Student: The target is a Knr4/Smi1-like domain-containing protein from Oxalobacteraceae, possibly just one domain of it: MNGQQQTFKVKKVKANMTGVTTERITELEVAIGLQLPEDVRSMYGISNGYKGPTECQLLYPADAESEILSMNRLKEEPWFPKQFHSLVLVGDDGCGNLIGFDWATGRGVLWNPSDGDSVQQSRGSVTEIWEYVIDWYKTIG

The starting binder is a nanobody: DVQLVESGGGLVQPGGSLRLSCAASESTLSGYAVAWYRQGPGEQRELVAVIFPFDATMYADSVKGRFTISRDNAKNMVYLLMSNLRPEDTAVYYCNRVYGGPWGQGTQVTVSS

A model of the two together, with the target as the first chain:
């Protein structure tokens, strides 16, 4: 059992909603133009987003006007790093990094857009990036 | 929908500076990525600066090193500090959530001798 229930229920959804429908997930993928990785789809199946230890949004809610759509449209800008054209942005770590999955490499990434094109962390999945962020917060607190 | 109101534009000489302000009237900006856009005469609107949740930033190449976007969550404000302004920076400047809701009226910046 993860620790999402109280924080998530209060902020984003009516009481008793727990997940995002497959139809809504598919709508997001069509709008983004890239598939969400399976671990992200699975998380959406059990909650509308994923909040981290300090209210960071490890996975943005899927609601209308969702940040997940807005962030992924930054790839349309001509100055957006071209190596990230297959990167699906899914959340943030609350400390200036974006979280995503790069279909070009098959890896989850933690990327600080202020520091140019270099990723800060790379792991085999978004789940491993989420675990890295959560663990980091434990070591500093 | 979040309605944002821009202010701080004006006439300035080349090399000058201005600070633009972006205020939300009925909604909080905390937790959103917010961007400044500009539209010059006869041009399409272009995104020039982004501030992400928790203060990471990105800039279009044309303004990098001259413009600074910042956020004050206590005041519910986003700012654009423009330095070393050039005539080609002349435009109506808009703030909005990144690819977000309706556009405000914008604030005119004119860089001219």
């Amino acid at each position: 059992m993860n620790g999402q229930q109280q924080t998530f229920k209060v902020k984003k959804v009516k009481a008793n909603m727990t997940g995002v429908t497959t139809e809504r997930i598919t709508e997001l993928e069509v709008a983004i133009g890239l598939q969400l990785p399976e671990d992200v789809r699975s998380m959406y199946g059990i909650s509308n987003g994923y909040k981290g230890p300090t209210e960071c949004q490890l996975l943005y809610p899927a609601d209308a006007e969702s940040e997940i759509l807005s962030m992924n449209r930054l790839k349309e800008e001509p100055w957006f790093p071209k190596q990230f054209h297959s990167l699906v942005l899914v959340g943030d770590d609350g400390c200036g990094n974006l979280i995503g999955f790069d279909w070009a490499t098959g890896r989850g990434v933690l990327w600080n857009p202020s520091d140019g094109d270099s990723v800060q962390q790379s792991r085999g999945s978004v789940t491993e990036i989420w675990e890295y962020v959560i663990d980091w917060y434990k070591t500093i607190g | 929908d979040v309605q944002l109101v821009e202010s701080g534009g004006g006439l300035v000489q080349p090399g000058g500076s201005l600070r633009l302000s972006c205020a939300a009237s009925e909604s909080t900006l905390s937790g959103y990525a917010v961007a400044w856009y500009r539209q010059g005469p006869g041009e399409q609107r272009e995104l020039v600066a982004v501030i992400f949740p928790f203060d990471a930033t990105m800039y279009a190449d044309s303004v990098k090193g001259r413009f600074t976007i910042s956020r004050d969550n206590a005041k519910n404000m986003v700012y654009l500090l423009m330095s070393n302004l050039r005539p080609e920076d002349t435009a109506v400047y808009y703030c909005n959530r990144v690819y977000g809701g309706p556009w405000g009226q914008g604030t005119q910046v004119t860089v001219s001798s």

Where do they meet?

Tutor: Numbering runs sequentially along each chain, without an antibody scheme. The nanobody's CDR1 and CDR3 face a helical stretch including target Glu67, Ser70, Met71 and Leu74. CDR2 reaches the target's loops around Trp79, Gly96 and Pro113, and framework residues also touch Trp79. All structures and binding changes here are computed, not measured.

Student: Would Phe54Ile+Ala56His make the binder better?

Tutor: Probably not; it looks worse, and the starting design stays the lead. In CDR2, Phe54 rests against target Asp92 and Gly94, and Ala56 against Gly96. The variant has no reliable pose. Histidine may crowd that loop, but neither mutation can be singled out.

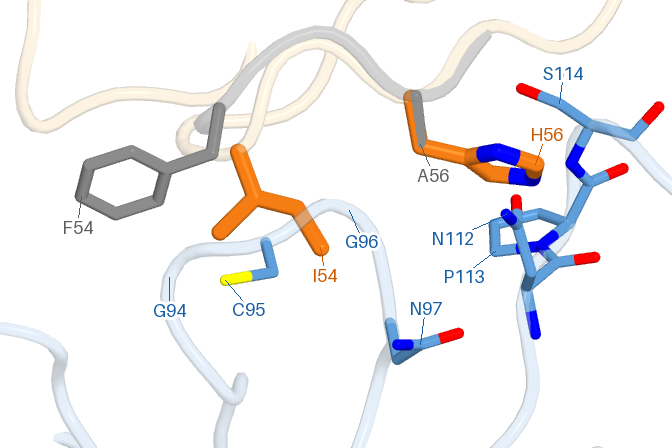
Phe54Ile+Ala56His overlaid on the earlier pose near target Gly94, Gly96 and Pro113, with old side chains gray, new ones orange and target residues blue. Here and below, any dashes link polar atoms that lie close in one sampled model; a bond that most other predictions lack is treated as absent in the text.

Student: What is the predicted verdict on Ala33Ser: tighter, looser or the same?

Tutor: Much looser, so it is dropped. Ala33 in CDR1 touches target Met71, and with serine the complex cannot be placed confidently. A hydroxyl may suit that greasy contact poorly in this particular CDR1 sequence.

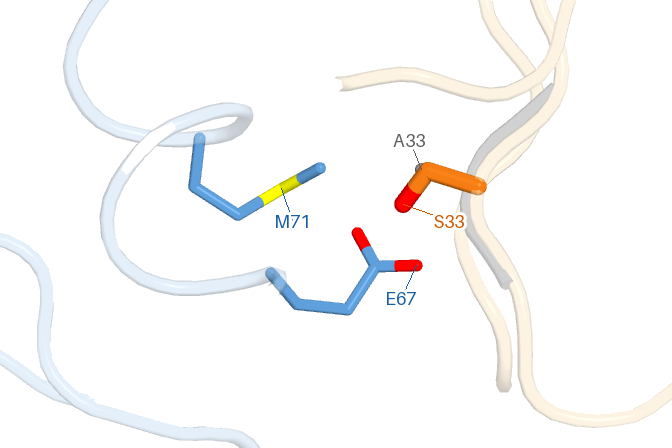
Ala33Ser overlaid on the earlier pose beside target Glu67 and Met71.

Student: Does Leu29Ile+Val34Met weaken or strengthen binding?

Tutor: It strengthens predicted binding and becomes the current lead. Neither CDR1 position touches the target steadily, before or after. Elsewhere, binder Met58 gains contact with target Pro81, while binder Val98 loses a backbone hydrogen bond to Ser70. Altered packing within the nanobody could be responsible, but the contacts don't settle it.

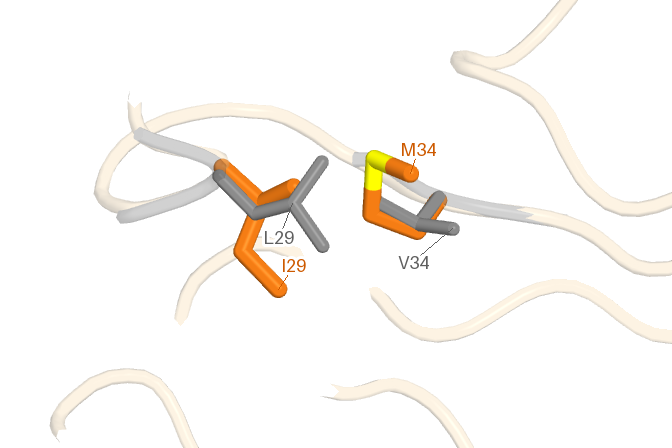
Leu29Ile+Val34Met, with no target residue close enough to be drawn.

Student: Is Tyr32Leu+Ala33Ser tolerated without loss of affinity?

Tutor: Yes, predicted affinity even improves, and both mutations join the lead. Tyr32 lies against target Glu67, which Leu32 only grazes. Ser33 keeps alanine's backbone hydrogen bond to Glu67 and adds one from its hydroxyl, a good partner for a carboxylate. It gives up the Met71 contact, and binder Met58 leaves Pro81.

Serine fares badly alone in the starting design, so its effect seems to depend on its neighbors. Leu32, the earlier CDR1 mutations or both might accommodate it.

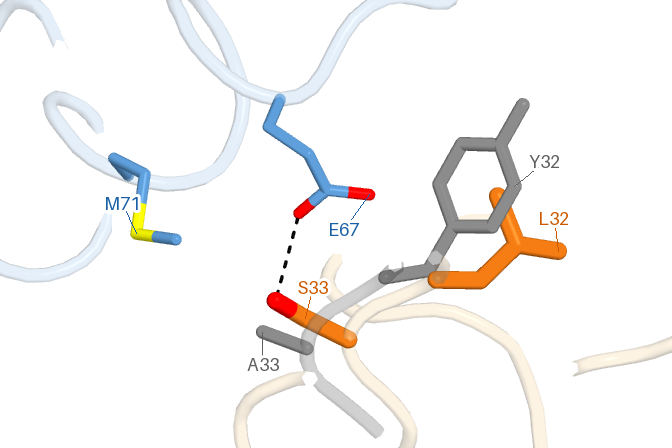
Tyr32Leu+Ala33Ser beside target Glu67 and Met71.

Student: Is Ser33Pro an upgrade or a downgrade?

Tutor: A predicted downgrade, so serine stays. Proline nestles against target Glu67 and Met71, but has neither a backbone NH nor a hydroxyl, and both hydrogen bonds to Glu67 disappear. Binder Leu47 also loses contact with Glu77. Gains elsewhere, including a salt bridge from binder Arg97 to Glu65, apparently don't compensate.

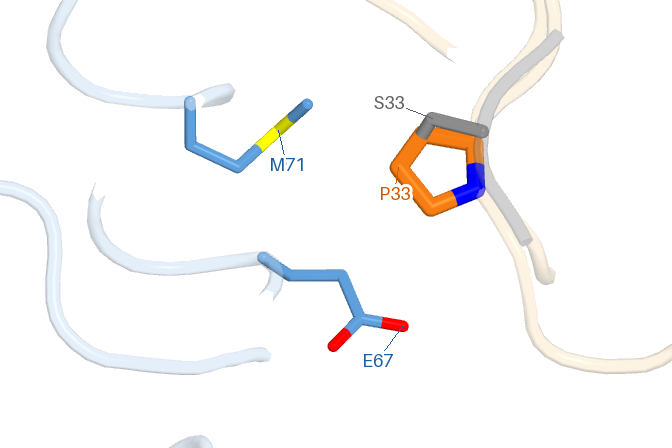
Ser33Pro beside target Glu67 and Met71.

Student: Would Thr57Ile+Val98Ser improve the binder?

Tutor: Probably not; it looks far worse, with no dependable pose, and is discarded. In the lead, Thr57 in CDR2 hydrogen-bonds through its backbone to target Ser114, and Val98 in CDR3 sits against Ser70 and Leu74. Serine would offer Leu74 less nonpolar surface, while isoleucine could disturb CDR2. Either might be responsible.

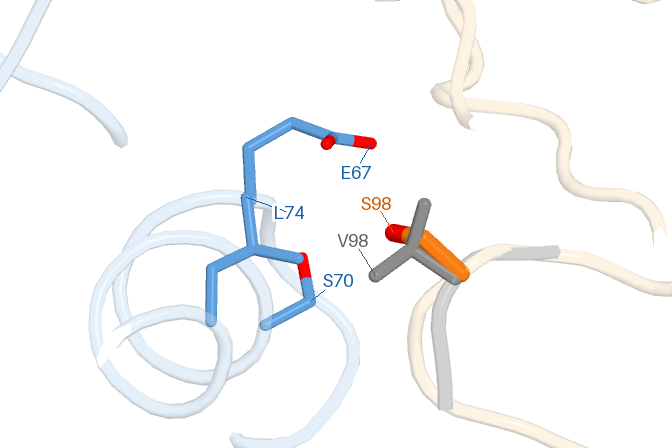
Val98Ser overlaid on the earlier pose near target Glu67, Ser70 and Leu74.

Student: And your verdict on Phe52Trp+Phe54Leu?

Tutor: Much looser in the prediction, so the lead stands. Phe52 in CDR2 fits among target Met71, Leu74, Leu98 and Pro113, a hydrophobic cluster well suited to a phenyl ring. Tryptophan may be too large there, though Phe54's packing on Asp92 and Gly94 is altered too. No trustworthy pose emerges to distinguish them.

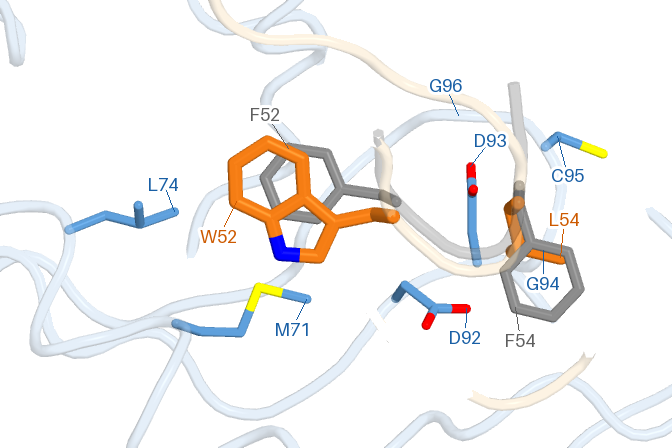
Phe52Trp+Phe54Leu overlaid on the earlier pose near target Met71, Leu74, Asp92 and Gly94.

Student: Does Phe52Tyr weaken or strengthen binding?

Tutor: It weakens predicted binding sharply and is not kept. Just one added hydroxyl leaves the binder's placement uncertain. The hydrophobic cluster around Phe52 plausibly lacks either room or a hydrogen-bond partner for it.

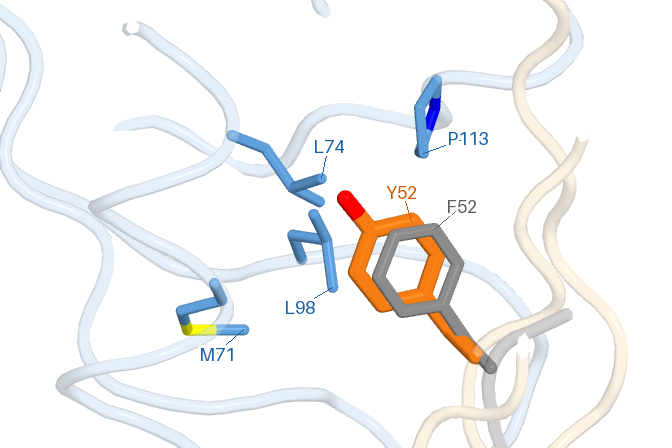
Phe52Tyr among target Met71, Leu74, Leu98 and Pro113.

Student: Is Phe54Gly tolerated without loss of affinity?

Tutor: Yes, and predicted affinity improves greatly, making this the current lead. The ring's packing on target Asp92 and Gly94 goes, and glycine only brushes Gly94, Cys95 and Gly96. However, binder Pro53 now settles against Asp92 and forms a backbone-to-backbone hydrogen bond with Gly96.

Glycine's small size and flexibility probably let the two backbones approach. The gain comes despite losing the binder's Ser33 side-chain bond to Glu67 and its Ala56 contact with Pro113.

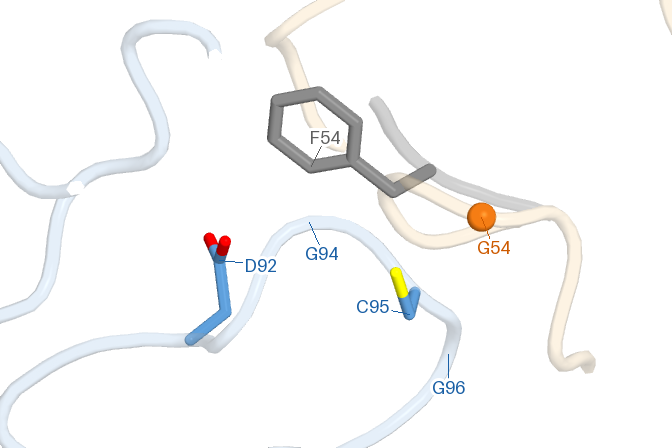
Phe54Gly beside target Asp92, Gly94, Cys95 and Gly96.

Student: Is Val98Gly+Tyr99Val an upgrade or a downgrade?

Tutor: A large predicted downgrade, and it is left behind. In the lead's CDR3, Val98 touches target Leu74 and hydrogen-bonds to Ser70 through its backbone. Tyr99 lies along Ser70, Arg73 and Leu74, hydrogen-bonding to Glu77 and the Arg73 backbone. Shrinking both likely strips away much of this grip, though the variant's pose is too uncertain to show it.

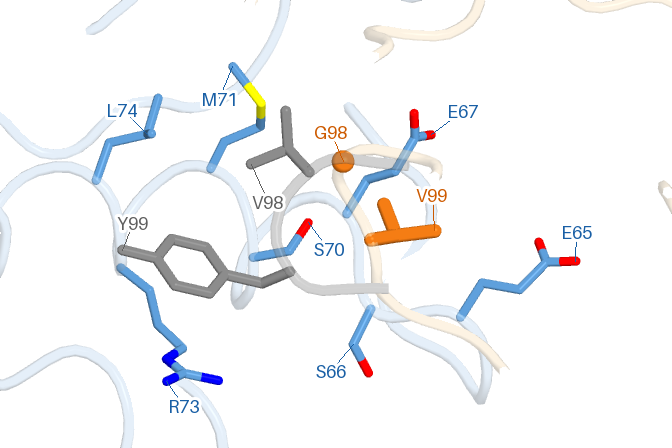
Val98Gly+Tyr99Val overlaid on the earlier pose near target Ser70, Arg73 and Leu74.

Student: Would Phe52Tyr+Arg97Tyr make the binder better?

Tutor: Probably not; it looks far worse, has no convincing pose and is set aside. It brings a hydroxyl back to Phe52's hydrophobic site and removes the charge behind binder Arg97's salt bridge with target Glu67. Since Phe52Tyr is already damaging alone in an earlier lead, this says little about Arg97.

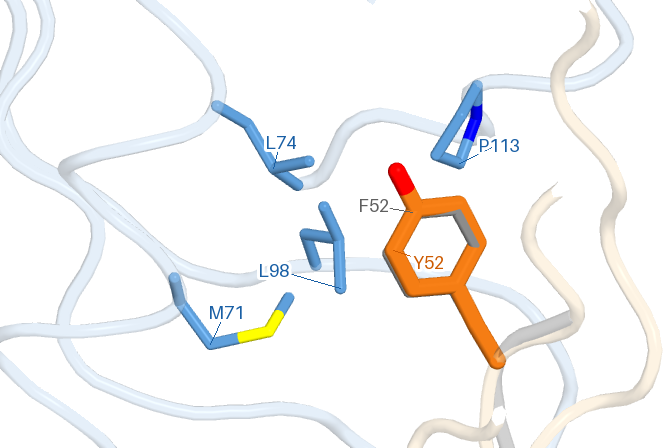
Phe52Tyr overlaid on the earlier pose among target Met71, Leu74, Leu98 and Pro113.

Student: Is Gly54Asn+Ala56Asn tighter, looser or the same?

Tutor: Much looser, by prediction, so the lead is unchanged. Binder Gly54 and Ala56 sit by the target's Gly94 to Gly96 loop. Two larger, polar side chains may prevent that close approach, but without a reliable pose this remains an inference.

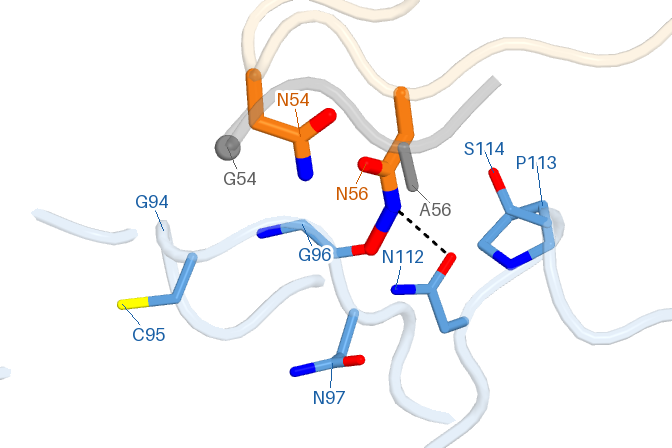
Gly54Asn+Ala56Asn near target Gly94, Cys95, Gly96 and Pro113.

Student: Does Met58Phe+Tyr99Asp weaken or strengthen binding?

Tutor: It is predicted to weaken it greatly, yielding no secure pose, and is dropped. Binder Met58 lies among target Trp79, Phe80, Pro81, Trp111 and Pro113, where a flexible chain may fit better than a rigid ring. Aspartate at 99 would remove tyrosine's packing and bring negative charge toward target Glu77. Their separate costs are unknown.

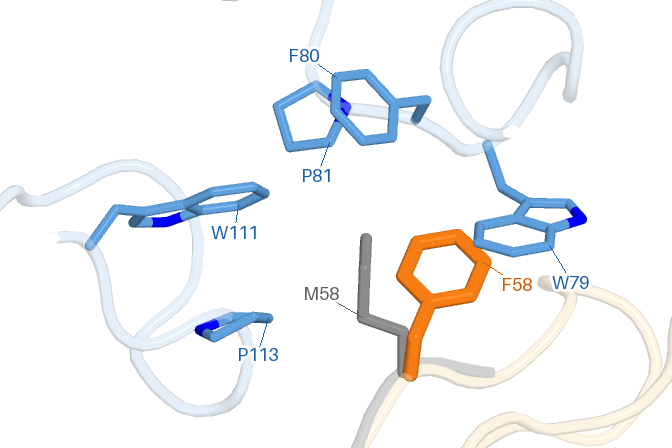
Met58Phe overlaid on the earlier pose among target Trp79, Phe80, Pro81, Trp111 and Pro113.

Student: Is Pro53Ser tolerated without loss of affinity?

Tutor: No, predicted affinity falls steeply, so proline stays. Pro53 rests on target Asp92 and Gly94 and bonds to the Gly96 backbone, whereas serine only skims Gln57, Tyr60 and Asp92. Binder Gly54 takes over the Gly96 bond and Ser33 regains its side-chain bond to Glu67.

However, binder Phe52 loses contact with Pro113, Met58 with Trp111, and Val98 with Leu74. Proline's rigidity may hold CDR2 in a shape that seats these hydrophobic groups.

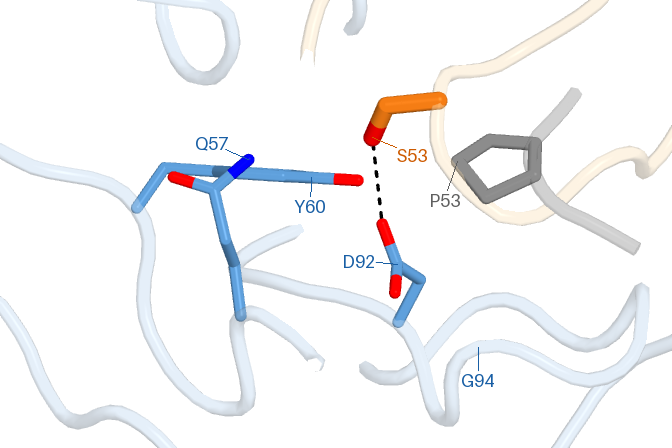
Pro53Ser near target Gln57, Tyr60, Asp92 and Gly94.

Student: Is Pro53Ser+Gly54Leu an upgrade or a downgrade?

Tutor: A large predicted downgrade. Ser53 hardly reaches target Asp92, and Pro53's bond to Gly96 is gone. Leu54 leans on Gly94 and binder Ala56 gains Pro113, but Tyr99 loses Ser70. Pro53Ser is very costly alone, so all we learn about leucine is that it doesn't rescue it.

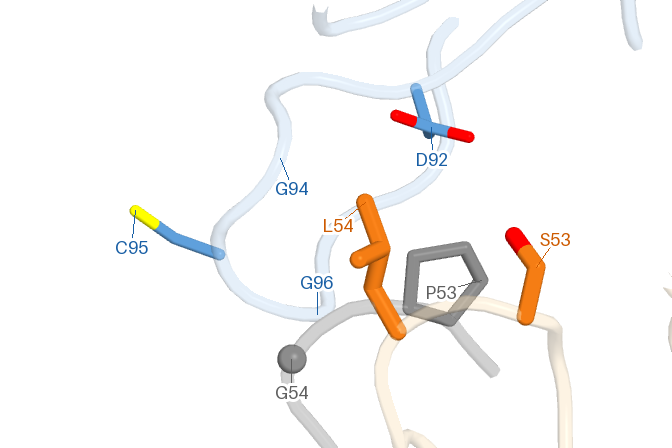
Pro53Ser+Gly54Leu beside target Asp92, Gly94, Cys95 and Gly96.

Student: Which design comes out best overall?

Tutor: The one carrying Leu29Ile+Tyr32Leu+Ala33Ser+Val34Met+Phe54Gly. Its interface is modelled confidently, and its predicted binding is far better than the starting design's.

Its sequence is: DVQLVESGGGLVQPGGSLRLSCAASESTISGLSMAWYRQGPGEQRELVAVIFPGDATMYADSVKGRFTISRDNAKNMVYLLMSNLRPEDTAVYYCNRVYGGPWGQGTQVTVSS

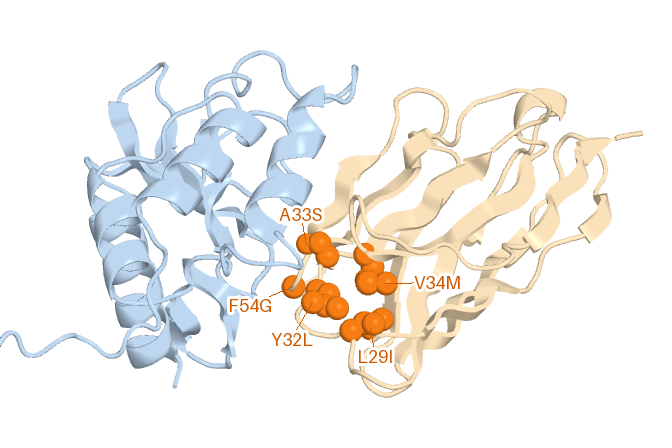
The final complex, with the target pale blue, the binder pale orange and side chains that differ from the start as orange spheres.

Student: So what does this target want from a binder?

Tutor: The predictions favor a plain phenyl ring at binder position 52, against target Met71, Leu74, Leu98 and Pro113. They favor rigid Pro53 followed by Gly54, allowing backbone pairing with target Gly96. In CDR1, they prefer Ser33 to proline, and favor it only in the company of Ile29, Leu32 and Met34.

Other preferences are less certain, resting on contacts and paired mutations: small Ala56 by target Gly96, Thr57 bonding to Ser114, and flexible, nonpolar Met58 by Trp79 and Trp111. In CDR3, they are positive Arg97 opposite Glu67, nonpolar Val98 on Leu74, and Tyr99 both packing on the helix and bonding to Glu77. Framework Leu47 and Ala60, never varied, cover target Trp79.

The predictions argue against a hydroxyl on the ring at 52 and against swapping Pro53 for serine. More tentatively, they discourage bulk at 54 and 56 and shrinking the side chains at 98 and 99.